The target is a Rubicon Homology domain-containing protein from Clupeocephala, possibly just one domain of it.

Target sequence: MATVQRFRQRLRLLGDYLLTCRSGIRKKVEARLKQRTYLLESSDLYSVLDFRQIADSQYESFLQSLIQFSCKHVHHCDLCTQRGFICQICHVDDIIFPFQFDTTSRCMACKTVFHSSCKAQSVACPRCERLQRYKERDLLE

Starting binder: SLSPAEFDAKVRVLPLRAIDVLRAARPGIPPVREHRPMRVEIVEEKDGVYLYVRAGGYLYVFFEPN

Predicted starting complex, target first:
Amino acid sequence: MATVQRFRQRLRLLGDYLLTCRSGIRKKVEARLKQRTYLLESSDLYSVLDFRQIADSQYESFLQSLIQFSCKHVHHCDLCTQRGFICQICHVDDIIFPFQFDTTSRCMACKTVFHSSCKAQSVACPRCERLQRYKERDLLE
Amino acid sequence: SLSPAEFDAKVRVLPLRAIDVLRAARPGIPPVREHRPMRVEIVEEKDGVYLYVRAGGYLYVFFEPN
């Protein structure tokens, strides 16, 4: 169940991109999922169909296939990549996303996204520190 | 406290493979459609995983052993 929960969380984040994208991908996703679009809207909603796939040991491969389909779109869509992130530690021109659980991590406070390797070299979120310094300067002035 | 029959009618512990019990017609309990999303709480214990599902005014507990 831990792997299932991780995949469902990933799909929920992908839903933020797929369900709001103006490229027409929403219609393709809804046609593929039919009455199961709740998979992209929440990570804790399950139907009887989901539980059958879990009981039949088919659910993880189903979720992974849907994740792969969704990631392929988001990484190659100009509209989705405009909503990606630039790592604020290395500043490399590499568009990253919060659903890339193996290679990125997210600041819990400001919600920006870093490469996991870059964040491992840093104790604090540099974006939060920059924002706090600006706030402190404004208050003193 | 609830009698055994009242406990079974309101709170049920079932194996996960019995999930289709939610679709069975029952007096006073509408069946859950196959694709209807339900909020599920997942609790991992030493003996397995418990899935808590509220449907039709009842709490169902589905258990999957380790």

All structures and binding effects here are predictions from computer-modelled interfaces, not measurements.

## Round 1: I19K+I42A

Binder I19 rests against target V48 and F51, and binder I42 against target M1, Q5 and Y46. Does I19K+I42A weaken or strengthen the association?

It is predicted to weaken it sharply, leaving no reliable bound structure. Putting a charge into one greasy contact and shrinking another could each do harm, and the pair cannot tell us which matters more.

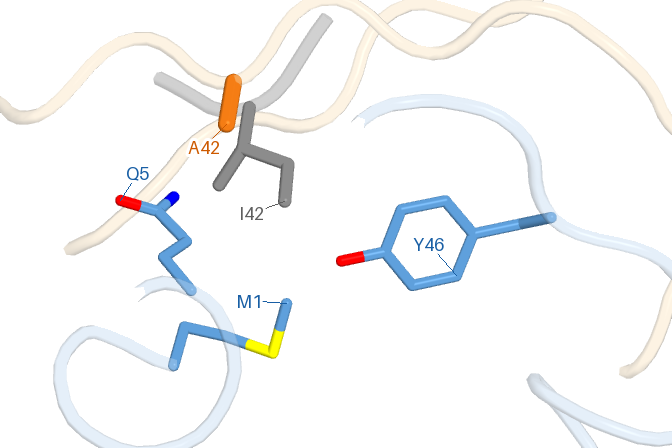
Binder I42A near target M1, Q5 and Y46, with the old side chain gray, the new one orange and target residues blue. Each close-up shows one of several predicted models, with close polar atoms joined by dashes; a bond that most other predictions lack is treated as absent in the text.

## Round 2: D20L+R23K

Binder D20 forms a salt bridge with target R52, while binder R23 touches target V48 and sits near R52's like charge. Is D20L+R23K worth making?

Probably not: predicted binding falls steeply, and the binder's placement becomes uncertain. Leucine cannot form the salt bridge and lysine keeps the positive charge, which may leave the repulsion from R52 unbalanced.

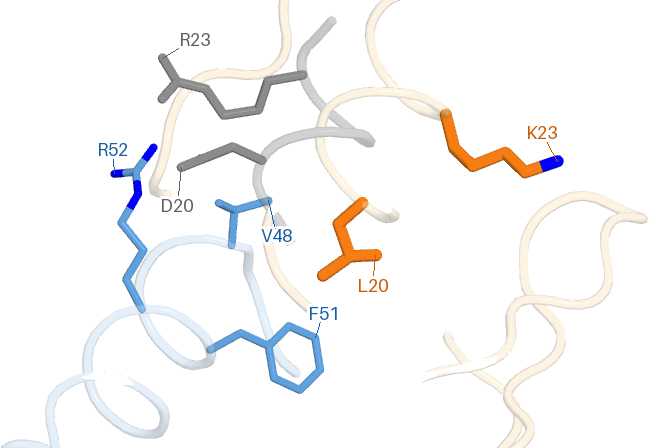
Binder D20L+R23K, overlaid on the earlier pose, with target V48, F51 and R52.

## Round 3: I42L+V53N

Binder I42 meets target M1, Q5 and Y46, and binder V53, on the second strand, meets target F51. Does I42L+V53N do anything to binding?

Yes, modelled binding is far weaker, with no convincing docked arrangement. A polar asparagine seems a poor neighbor for F51's ring, though leucine's different branching could also contribute.

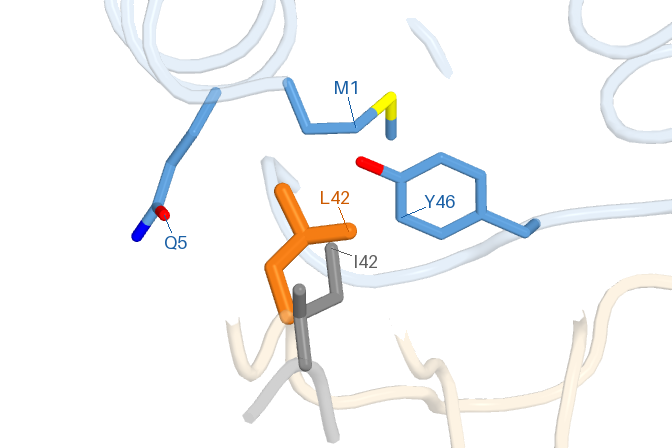
Binder I42L with target M1, Q5 and Y46.

## Round 4: L51G

Binder L51, also on the second strand, lies against target F51. Does L51G loosen or tighten the association?

It is expected to loosen it greatly, and no dependable complex emerges. Glycine probably leaves a hole beside the ring and may destabilize the strand. The starting binder remains the current lead.

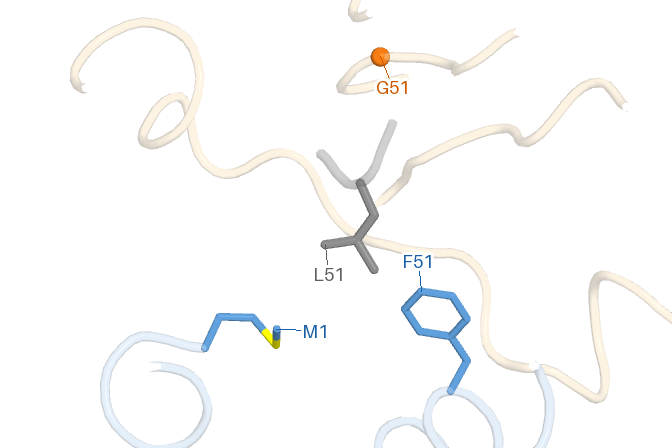
Binder L51G, superimposed on the earlier pose, with target M1 and F51.

## Round 5: R23T+K46R

Binder R23 touches target V48 close to the positive target R52, while binder K46 has no lasting target contact. Would R23T+K46R pay off?

Probably, yes. A large gain in binding is predicted, and this variant becomes the current lead. T23 keeps the V48 contact, R46 stays off the interface, and binder M38 now reaches target F51. Relief of the repulsion from R52 is a plausible cause, although neither substitution is tested alone.

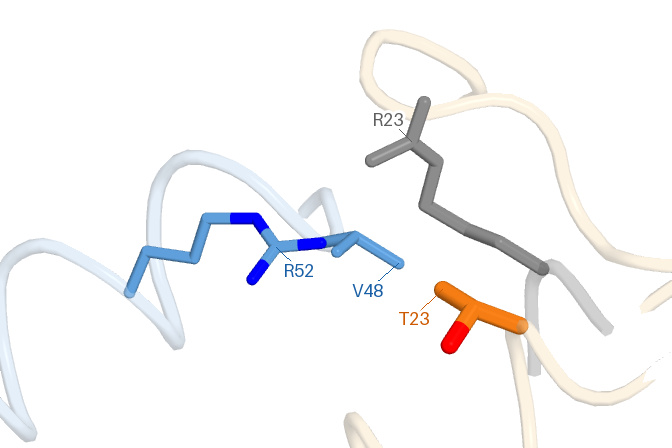
Binder R23T with target V48 and R52.

## Round 6: I19M+V32M

In the current lead, binder I19 nestles against target V48, F51 and R52, and binder V32 only grazes V48. Does I19M+V32M affect binding at all?

Yes, it weakens predicted binding, so the pair is dropped. Both methionines keep the same neighbors, so the contacts offer no explanation. Flexible methionine may fit position 19 less snugly than branched isoleucine.

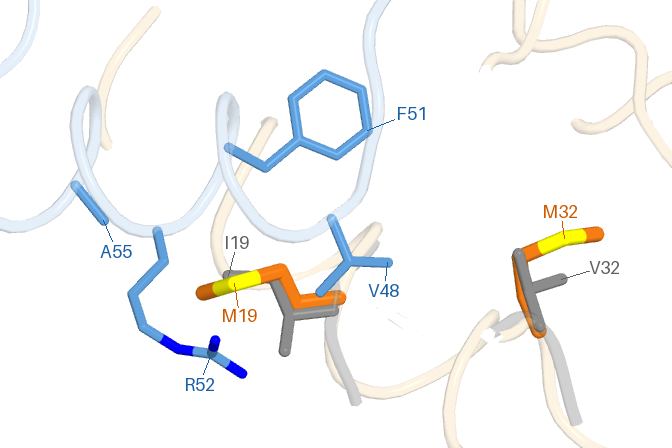
Binder I19M+V32M with target V48, F51, R52 and A55.

## Round 7: E34D+H35N

Binder E34 hydrogen-bonds through its backbone to target S47, V48 and L49 and forms a salt bridge with R52. Binder H35 leans on target Q35. Does E34D+H35N weaken or strengthen the association?

Neither, by prediction, so the current lead stands. D34 preserves the backbone bonds and salt bridge, N35 hydrogen-bonds to Q35, and binder R12 gains a hydrogen bond to target S57. The shorter acid apparently does much the same job.

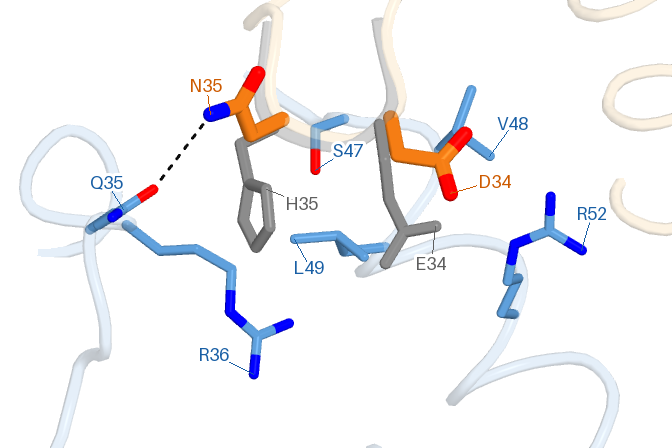
Binder E34D+H35N with target Q35, R36, S47, V48, L49 and R52.

## Round 8: E34K

Alongside its backbone bonds, binder E34 pairs its negative charge with target R52. Is E34K worthwhile?

Probably not, as computed binding drops a long way and the current lead is kept. The backbone bonds and packing against target L49 survive, but the salt bridge goes. Lysine also brings a positive charge toward R52, so repulsion is a likely culprit.

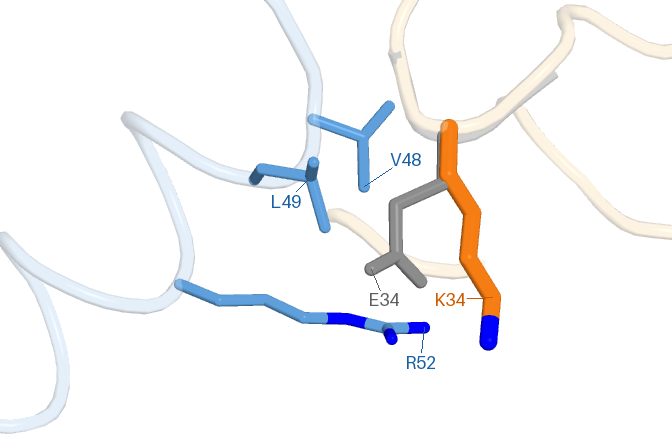
Binder E34K with target V48, L49 and R52.

## Round 9: P15L

Binder P15, in the first helix, sits against target F51 and I54. Does P15L make any difference?

Yes, it strengthens predicted binding and is carried forward into the current lead. L15 touches the same residues, but probably covers them better while suiting a helix more than proline does. Binder D8 now touches target M1, binder R12 hydrogen-bonds to target A55's backbone, and binder E34 shifts its packing from target L49 to V48.

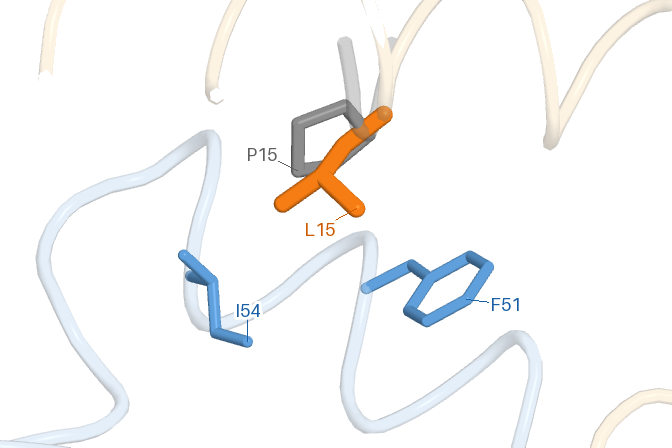
Binder P15L with target F51 and I54.

## Round 10: V11I+M38A

Binder V11 contacts target M1. Binder M38 touches target S47, V48 and F51 and shares a backbone hydrogen bond with Y46. Does V11I+M38A reduce or increase affinity?

Predicted affinity holds about level, and the pair is not adopted. I11 merely brushes M1, and A38 keeps only the backbone bond, suggesting that the main chain matters most at position 38.

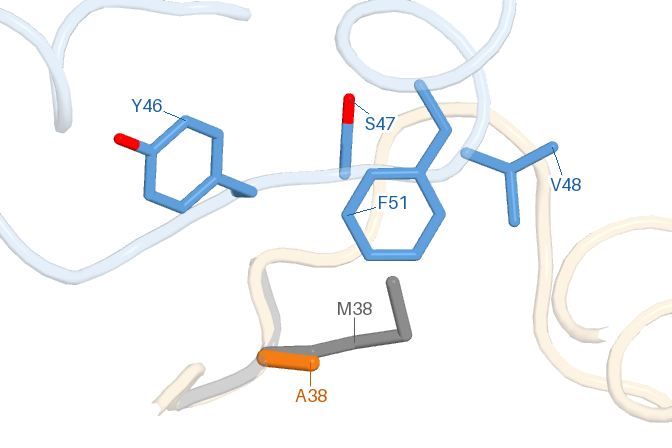
Binder M38A with target Y46, S47, V48 and F51.

## Round 11: R12E

Binder R12 lies against target A55 and hydrogen-bonds to its backbone. Is R12E worth a try?

Not for binding: no real change is expected, and R12 stays. E12 hardly reaches A55, and binder D8 and I42 stop packing against target M1. These contacts appear dispensable.

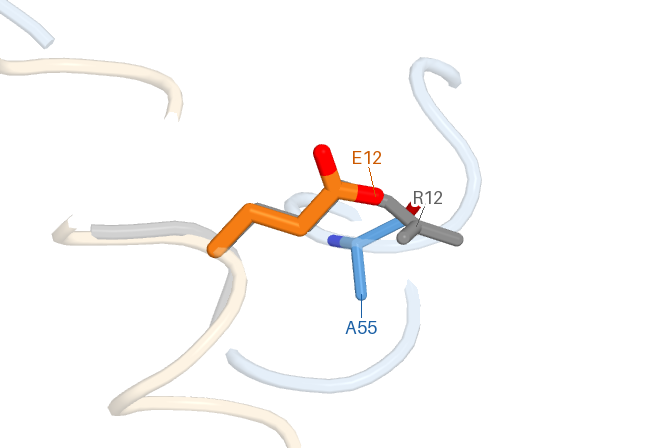
Binder R12E with target A55.

## Round 12: R33M

Binder R33, in a loop, only skims target V48. Does R33M do anything?

Not really. It is predicted to be neutral and is set aside. Methionine makes the same glancing contact, probably too slight for its chemistry to matter.

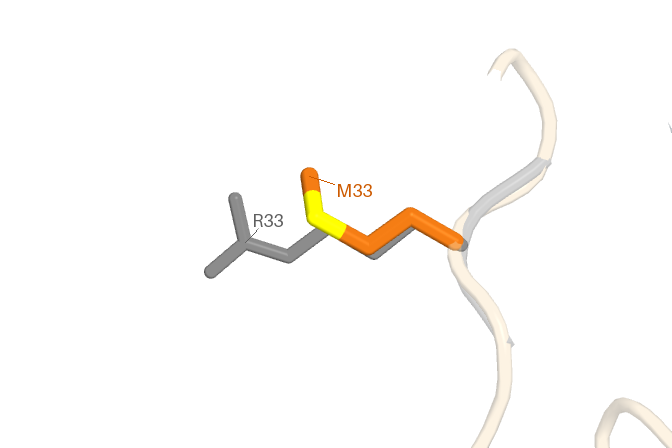
Binder R33M, with no target residue near enough to draw.

## Round 13: H35T

Binder H35 hydrogen-bonds to target Q35 and rests on Q35 and L49. Does H35T weaken or strengthen the association?

It does neither in the model, so H35 remains. Threonine keeps those contacts and adds target R36. Elsewhere, binder E34 regains target L49, while some packing against target M1 and F51 is lost. A small polar side chain seems sufficient here.

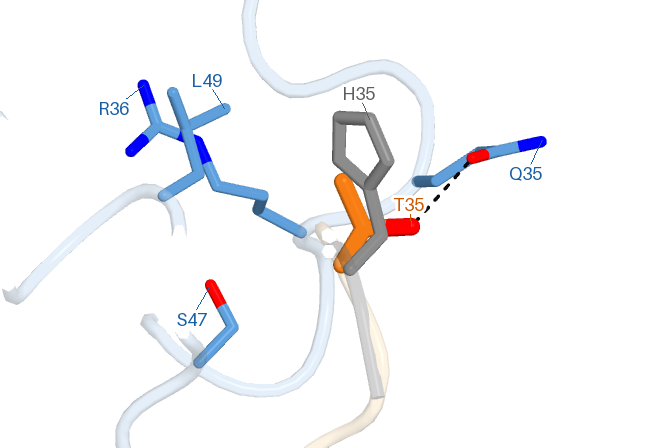
Binder H35T with target Q35, R36, S47 and L49.

## Round 14: A5E+R36E

Binder A5 has no persistent target contact, and binder R36 only brushes target Y46 and S47. Is there anything to gain from A5E+R36E?

Not in predicted binding, which stays about the same, as does the current lead. Neither glutamate engages the target any further, so these charges probably lack a nearby partner.

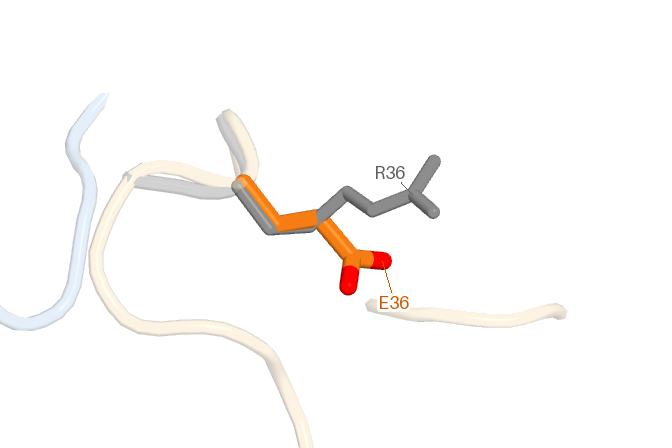
Binder R36E, with no target residue in drawing range.

## Round 15: D8E

Binder D8 touches target M1 and hydrogen-bonds to its backbone. Does D8E change binding?

Not really: the computed effect is neutral, and D8 is retained. Glutamate makes the same contacts, so either length of acid seems to fit.

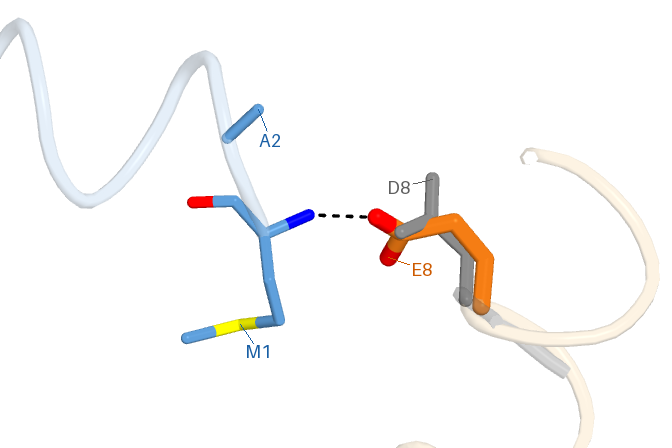
Binder D8E with target M1 and A2.

## Round 16: R12Y+R36H

Binder R12 bonds to target A55's backbone, while binder R36 grazes target Y46 and S47. Does R12Y+R36H loosen or tighten the association?

Neither is predicted, and the pair is left behind. Y12 trades A55 for target I54, and H36 stays peripheral. Binder H35 loses its hydrogen bond to target Q35, and binder I42 its contact with target M1. Both substituted positions again look tolerant.

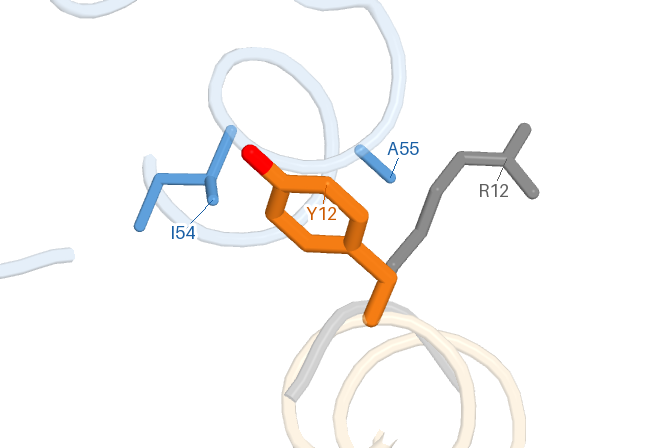
Binder R12Y with target I54 and A55.

## Round 17: L16I+E34Q

Binder L16 rests on target A55, and binder E34 holds its salt bridge to target R52. Is L16I+E34Q worth it?

Not for binding, where little change is expected. I16 pulls back from A55, while Q34 keeps the backbone bonds and hydrogen-bonds to R52. Since neutral glutamine is tolerated, E34K probably suffers from its positive charge more than from the missing salt bridge.

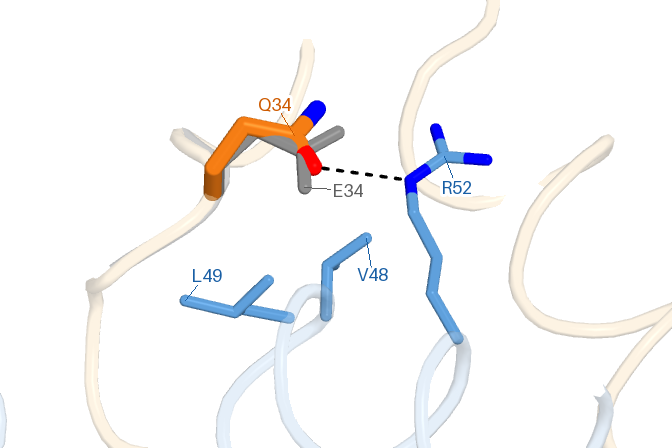
Binder E34Q with target V48, L49 and R52.

## What this target wants

The best design carries P15L+R23T+K46R. It has a confidently modelled interface and is predicted to bind far better than the starting binder.

Final binder: SLSPAEFDAKVRVLLLRAIDVLTAARPGIPPVREHRPMRVEIVEERDGVYLYVRAGGYLYVFFEPN

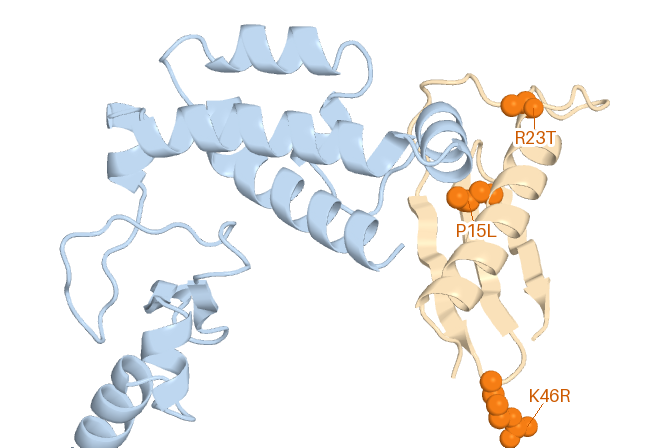
The final complex, with the target pale blue, the binder pale orange and the substituted side chains as orange spheres.

The predictions favor hydrophobic cover for target V48, F51 and I54. On the binder, that means leucine over proline at 15, with I19, L22, V40, L51 and V53 retained. Glycine at 51 fares badly alone, as do the pairs containing lysine at 19 or asparagine at 53.

They also favor keeping positive charge away from target R52. Binder position 34 accepts glutamate, aspartate or glutamine but not lysine, and the best design has a small, neutral threonine at 23.

Backbone hydrogen bonds from binder 34, 38 and 40 to the target's D44–L49 stretch look worth preserving, along with binder R39's salt bridge to target D44. Binder positions 12, 33, 35 and 36 accept varied side chains, with little predicted gain or loss.